Biochemist: The target is a HicB family antitoxin from a type II toxin-antitoxin system: MTYKVILERQEEGGYTVFVPKLPDVVSEGDTKKEALENIKDAIKGYLETMEEMGWKPPKIEEETVDVKITAA

The starting binder is a nanobody: EVQLVESGGGLVQPGGSLRLSCTTSTSLSGLLFVGWYRQAPGKQRELVASILQLGRELYADSMKGRFTISRDNARNTVFLEMNNLTTEDTAVYYCNARPARPREGEYEYWGQGTQVTVSS

In silico complex, binder last:
Amino acid sequence: MTYKVILERQEEGGYTVFVPKLPDVVSEGDTKKEALENIKDAIKGYLETMEEMGWKPPKIEEETVDVKITAA
Amino acid sequence: EVQLVESGGGLVQPGGSLRLSCTTSTSLSGLLFVGWYRQAPGKQRELVASILQLGRELYADSMKGRFTISRDNARNTVFLEMNNLTTEDTAVYYCNARPARPREGEYEYWGQGTQVTVSS
Repeated sequence: MTYKVILERQEEGGYTVFVPKLPDVVSEGDTKKEALENIKDAIKGYLETMEEMGWKPPKIEEETVDVKITAA
Repeated sequence: EVQLVESGGGLVQPGGSLRLSCTTSTSLSGLLFVGWYRQAPGKQRELVASILQLGRELYADSMKGRFTISRDNARNTVFLEMNNLTTEDTAVYYCNARPARPREGEYEYWGQGTQVTVSS
């Protein structure tokens, strides 16, 4: 299975990682490599537990919107 | 290693309420699932409720409506509010946690349990 992930670089160093299709899951790491390894572990643990308990992840849809922003 | 300490159990009359607490030795943000199981004498342990890393609450089908799970991230504490208790709710209640990153050792951690007794 392949999941898209989004990494947010932290001001103090390191990364927080989100999974758009699995909004219940988040991980972090000191390096990009570590953060990606950690989110893979978290995704696996999450999906295995959800299946074990008979729970389903939230249904996720992605859309785009156009936004006009005026300076403050 | 994650340590879990339950509190709030005790003796209560039918129809009463109790609030259980589970304090974790680590930040709740590192735990995918923190929740409650119970085991009555002679029965298998059963899931009651779980709260996810980002706050989503999940309940066993049989527990919906009377029990509420919640948390306080600043105090590393997860709560189980139990209302309208009956003698069938008498059990040892265990806190359980599954970390975001399983490491060497356990994929889950258990507390020691807290006894809830519903009796006249």

Where do they meet?

Structural biologist: The nanobody covers a helical target surface including Ala42, Tyr46, Thr49 and Met50, plus loop residues Asp24, Val26 and Trp55. Numbering runs sequentially along each chain, without an antibody scheme. All structures and binding outcomes here are computed, not measured.

Biochemist: Take the nanobody mutations Q53I, A100I and Y107K. Does binding drop?

Structural biologist: No, predicted binding holds about steady. Ile53 still touches target Val26 but loses glutamine's hydrogen bond to its backbone, while Ile100 rests more fully against target Ala42. Position 107 makes no lasting contact either way. The parent sequence, our best so far, changes only when a trial improves on it.

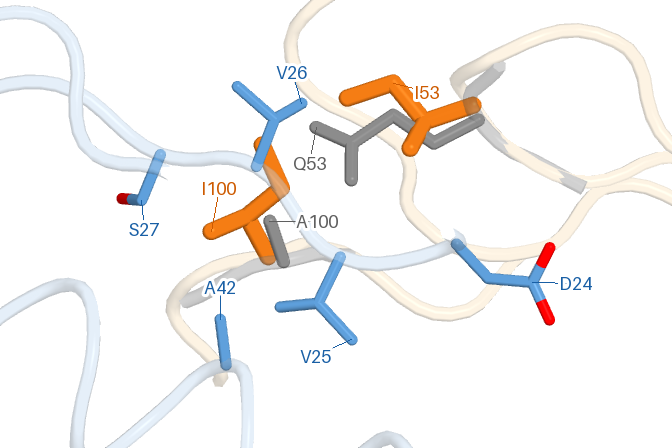
Q53I and A100I near target Val26 and Ala42, with old side chains gray, new ones orange and target residues blue. Here and below, any dashes link polar atoms that lie close in one sampled model; some don't hold up in repeat predictions, and the text doesn't count them.

Biochemist: Is binding worse or better with F33I and E108Q?

Structural biologist: Far worse in the prediction, with no reliable pose. Phe33 in CDR1 lies against target Tyr46, Thr49, Met50 and Trp55, whereas binder Glu108 has no stable partner. Losing the broad aromatic ring is the likelier cause.

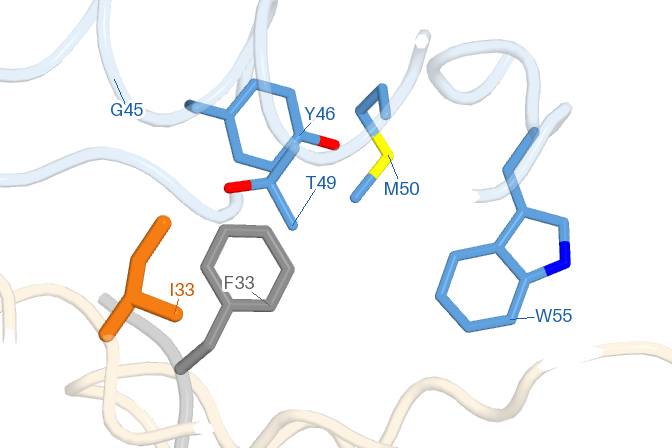
F33I beside target Tyr46, Thr49, Met50 and Trp55.

Biochemist: Is Y59N with R101L worth pursuing?

Structural biologist: No, it is predicted to bind worse. Leu101 still touches target Asn38 but cannot supply arginine's hydrogen bond, which may matter. Asn59 also gives up a glancing contact with target Trp55.

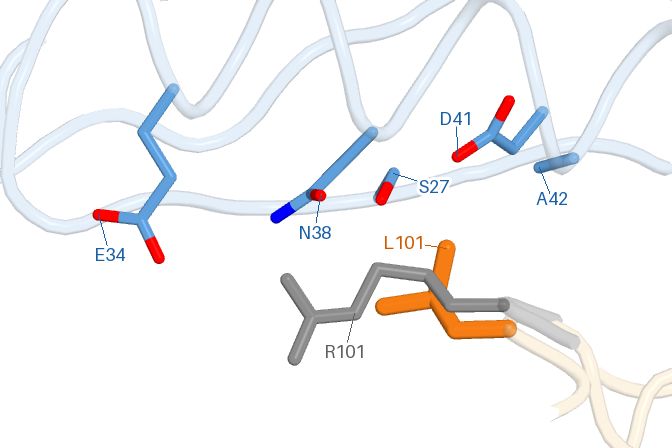
R101L near target Asn38 and Asp41.

Biochemist: Do L32S and L58N improve recognition?

Structural biologist: No, predicted recognition worsens sharply, and the nanobody's placement becomes uncertain. Its Leu32 covers target Ala42, Gly45 and Tyr46, and its Leu58 covers target Met50 and Trp55. Small polar replacements probably suit these nonpolar patches poorly.

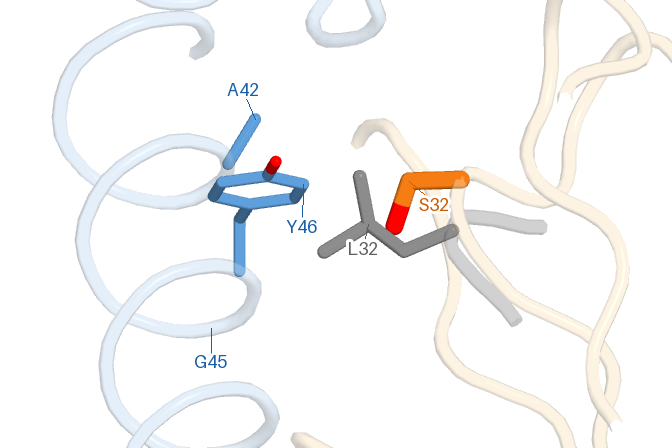
L32S beside target Ala42, Gly45 and Tyr46.

Biochemist: Do Y59I and P102A help or hurt?

Structural biologist: They hurt predicted binding. Binder Tyr59 and Pro102 only graze target Trp55 and Asp41, respectively, so the effect may be indirect: binder Leu32 leaves target Ala42, and binder Gln53 loses its hydrogen bond.

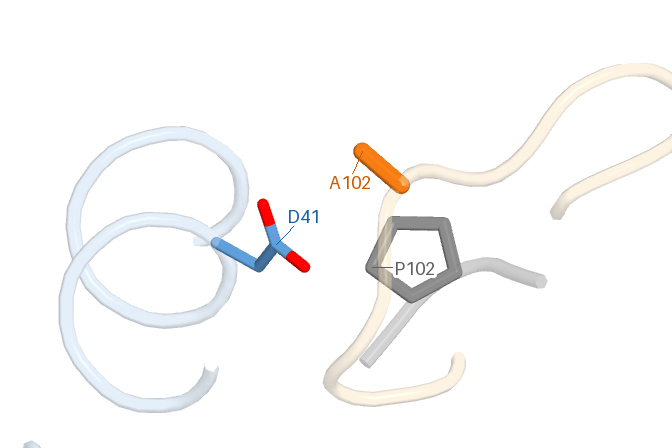
P102A near target Asp41.

Biochemist: Do G30H and P102R make a stronger binder than the parent sequence?

Structural biologist: No, a roughly equivalent one by prediction. Neither new side chain engages the target consistently, and the old ones offer little contact to lose.

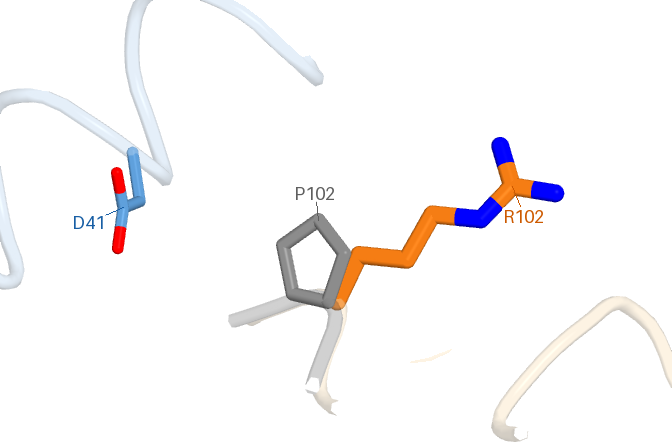
P102R near target Asp41.

Biochemist: Judge R56M, Y59M and R101H together. Does binding drop?

Structural biologist: Yes, predicted binding drops steeply, leaving no dependable pose. In the parent sequence, Arg56 forms a salt bridge with target Asp24, and Arg101 hydrogen-bonds to target Asn38. Neutral methionine cannot keep that bridge, though no single mutation can be blamed.

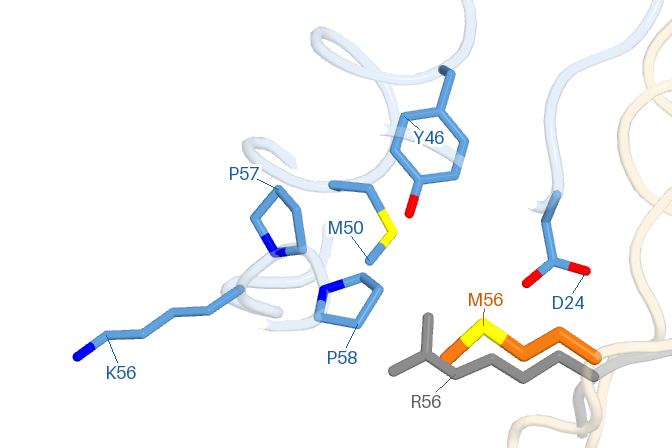
R56M near target Asp24 and Pro58.

Biochemist: Is binding worse or better with L32F and Y59R?

Structural biologist: Much worse, as modelled. A rigid ring replaces leucine against the target helix, and a charge appears near target Trp55. Without a trustworthy pose, the contacts cannot tell us which matters.

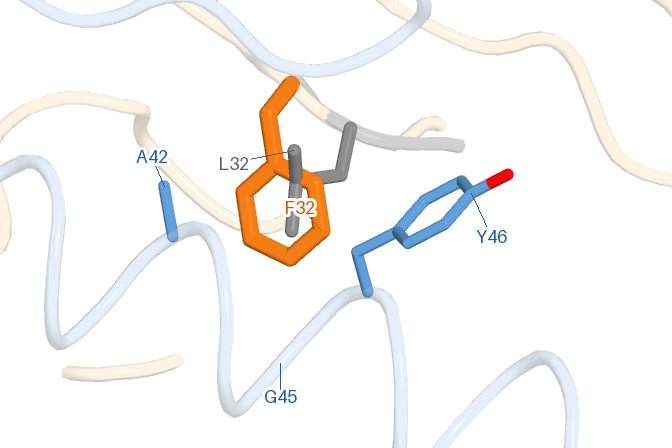
L32F beside target Ala42, Gly45 and Tyr46.

Biochemist: Is L32F worth pursuing with R56F and A100G?

Structural biologist: No, expected binding is far weaker, and no convincing pose emerges. Phe56 cannot pair with the charge on target Asp24, and Gly100 may loosen CDR3, on top of any cost from Phe32.

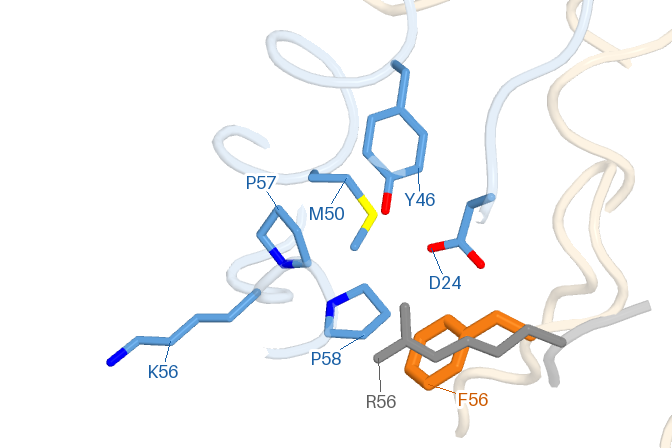
R56F laid onto the earlier design's pose, near target Asp24 and Pro58.

Biochemist: Do L32N and L54N improve recognition?

Structural biologist: No, computed recognition is far poorer, with the pose unresolved. The parent's Leu32 meets the target helix and its Leu54 meets target Val26. Short amides may cost more to bury while covering less surface.

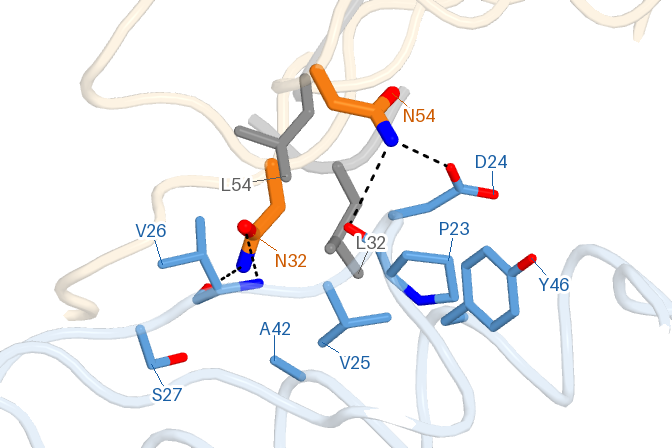
L32N and L54N near target Val26, Ala42 and Tyr46.

Biochemist: Do L54R, R98E and P102A help or hurt?

Structural biologist: They hurt, in the prediction. Arg54 keeps target Val26 and also reaches its Phe18 and Asp24. Glu98 retains a hydrogen bond to target Thr49, but loses the packing there and the salt bridge to target Glu52. That charge reversal plausibly outweighs the gains.

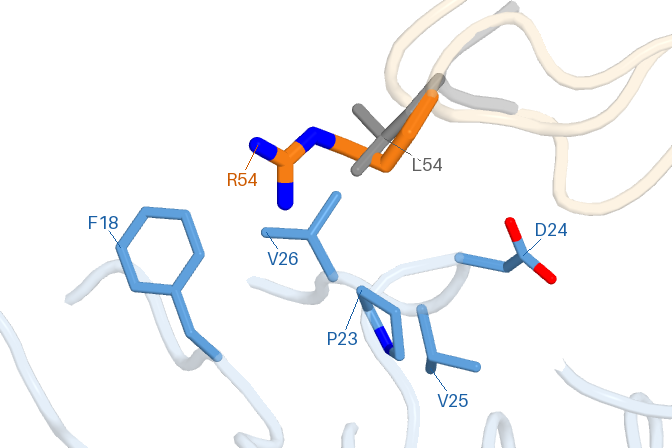
L54R near target Phe18, Asp24 and Val26.

Biochemist: Does L32F with P102A bind more strongly than the parent sequence?

Structural biologist: No, it is predicted to be weaker. Phe32 retains target Ala42 and Tyr46 but loses Gly45, and binder Gln53 loses its hydrogen bond, suggesting a disturbed fit. Ala102 also gives up a faint contact with target Asp41.

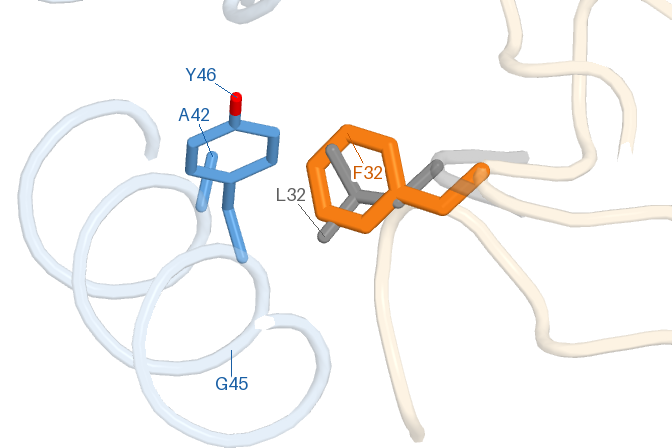
L32F against target Ala42, Gly45 and Tyr46.

Biochemist: Consider L54Q, L58M and A100M. Does binding drop?

Structural biologist: No, predicted binding climbs. Gln54 touches target Asp24 as well as Val26, and Met100 reaches target Ala42 and Ser27, where alanine makes little contact. These gains may offset Met58 keeping target Trp55 but losing Met50. All three mutations enter the parent sequence.

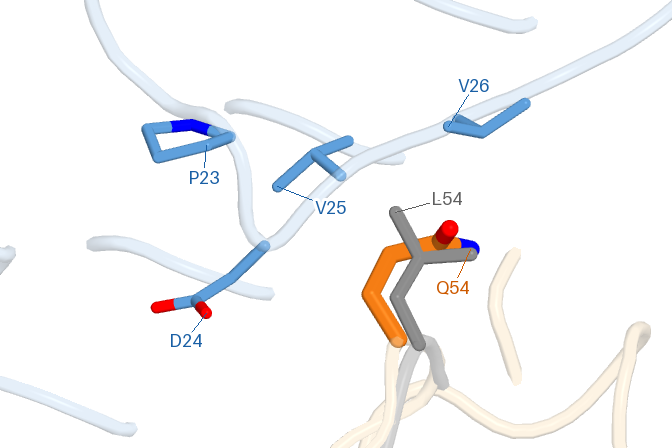
L54Q beside target Asp24 and Val26.

Biochemist: Is binding worse or better with L32Y, Q53I and M58L?

Structural biologist: Better, as modelled, and the pose shifts. Tyr32 retains only target Ala42, Ile53 trades a hydrogen bond for packing on target Val26, and Leu58 regains target Met50. Binder Phe33 leaves target Tyr46, Met50 and Trp55, while new hydrogen bonds join binder Tyr59's backbone to target Trp55 and binder Arg98 to target Gly45's backbone. The benefit may come from this overall rearrangement. All three mutations carry forward.

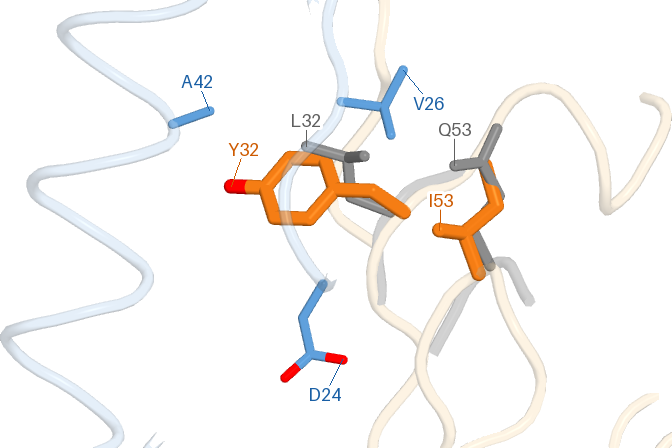
L32Y and Q53I near target Asp24, Val26 and Ala42, with the old binder laid onto the new pose.

Biochemist: Is L58F with Y107K worth pursuing?

Structural biologist: Yes, it is predicted to bind better. Phe58 offers a broader surface to the same target Met50 and Trp55. Binder Tyr107 now touches target Asp41, and lysine adds a salt bridge there. Y107K finds no partner in the first trial, so its role appears to depend on the pose. Both mutations join the parent sequence, their separate shares unknown.

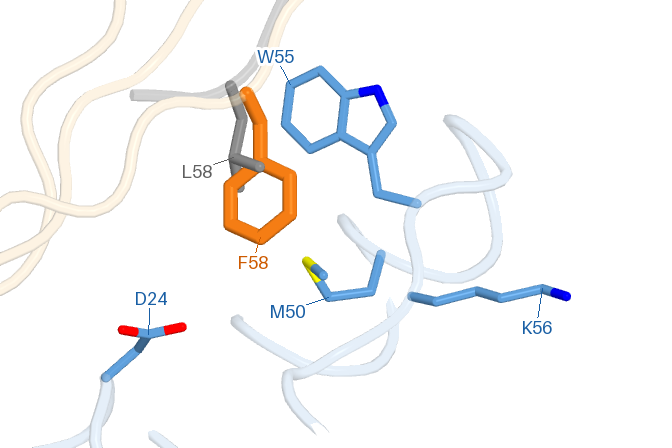
L58F beside target Met50 and Trp55.

Biochemist: Do Y32L and M100A improve recognition?

Structural biologist: No, predicted recognition falls greatly, and the pose moves. The parent's Met100 lies along target Val26, Ser27 and Glu28, with a backbone-to-backbone hydrogen bond to Glu28. Ala100 loses all of this, while Leu32 meets target Tyr46 and Thr49 instead of Ala42. The larger pair may hold the nanobody in place.

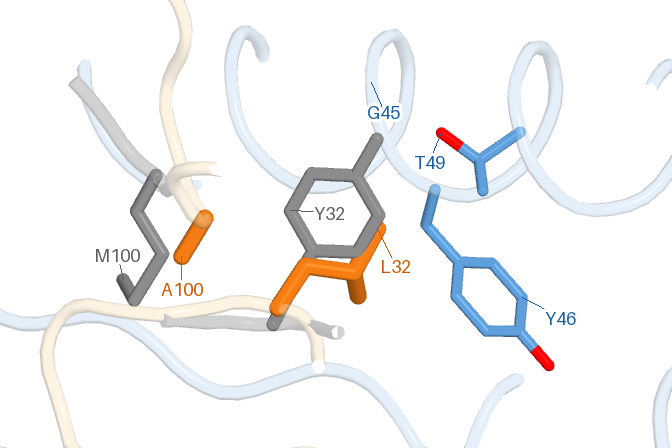
M100A and Y32L with target Gly45, Tyr46 and Thr49, the old binder laid onto the new pose.

Biochemist: Do L52G, I53E and F58Y help or hurt?

Structural biologist: They hurt predicted binding badly, although Tyr58 adds hydrogen bonds to target Asp24 and Tyr46. Gly52 loses leucine's packing against those same residues, and Glu53 finds no partner. The lost packing, or an acid near target Asp24, may outweigh the new bonds.

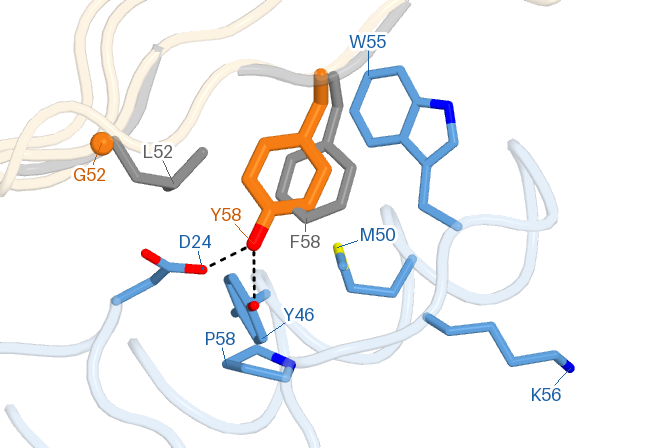
F58Y and L52G near target Asp24, Tyr46, Met50 and Trp55.

Biochemist: Do I53Q, F58L and M100A give a stronger binder than the parent sequence?

Structural biologist: No, a far weaker one by prediction. Gln53 touches target Val26, Leu58 keeps phenylalanine's partners, and Ala100 retains the backbone bond to target Glu28 but loses the packing there. Binder Ser50 and Leu52 also leave target Trp55 and Tyr46, respectively. Looser packing is plausible, but the contacts only partly explain so large a drop.

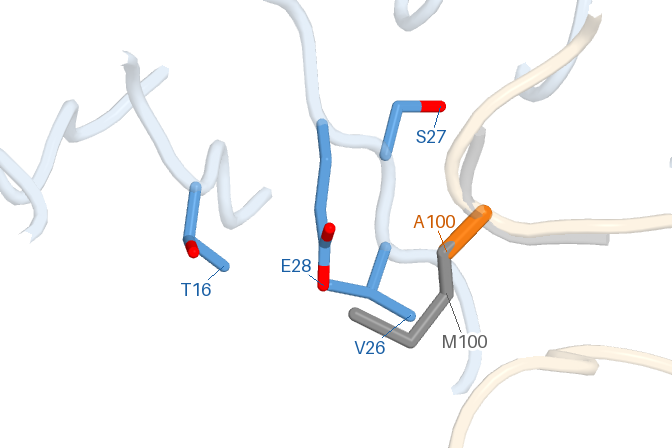
M100A beside target Val26, Ser27 and Glu28.

Biochemist: Which design is best overall?

Structural biologist: The one carrying L32Y, Q53I, L54Q, L58F, A100M and Y107K. Its interface is confidently modelled, and its predicted binding is far better than the start's: EVQLVESGGGLVQPGGSLRLSCTTSTSLSGLYFVGWYRQAPGKQRELVASILIQGREFYADSMKGRFTISRDNARNTVFLEMNNLTTEDTAVYYCNARPMRPREGEKEYWGQGTQVTVSS

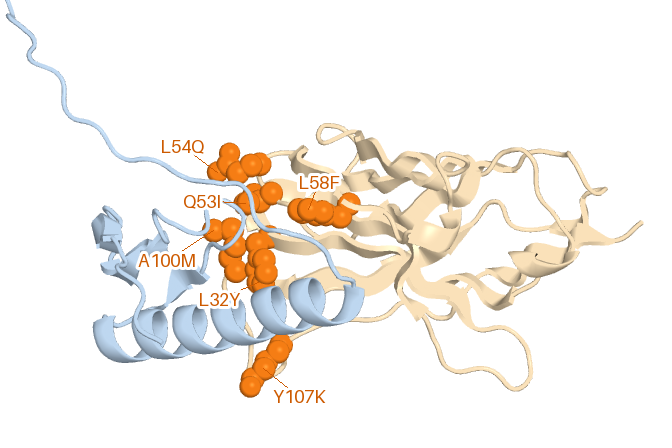
The whole final complex, target pale blue and binder pale orange, with side chains that differ from the start as orange spheres.

Biochemist: What does this target want from a binder?

Structural biologist: The predictions favor nonpolar cover for target Met50, Met53, Trp55 and Tyr46, supplied by binder Phe58, Leu47 and Leu52. They also favor the combination of a long Met100 along target Val26 to Glu28 and Tyr32 against target Ala42.

Around these, they favor positive side chains facing acids: binder Arg56 with target Asp24, binder Arg101 with target Glu28 and Asp30, and binder Lys107 with target Asp41. Binder Arg98 hydrogen-bonds to the target helix.

Because the mutations come in groups, preferences at single positions remain inferences. Still, the predictions argue against removing those arginines, putting small polar residues at binder positions 32 or 58, or shrinking positions 52 and 100. Nor should phenylalanine be assumed to stand in for tyrosine at 32, since every variant carrying it is predicted to bind worse.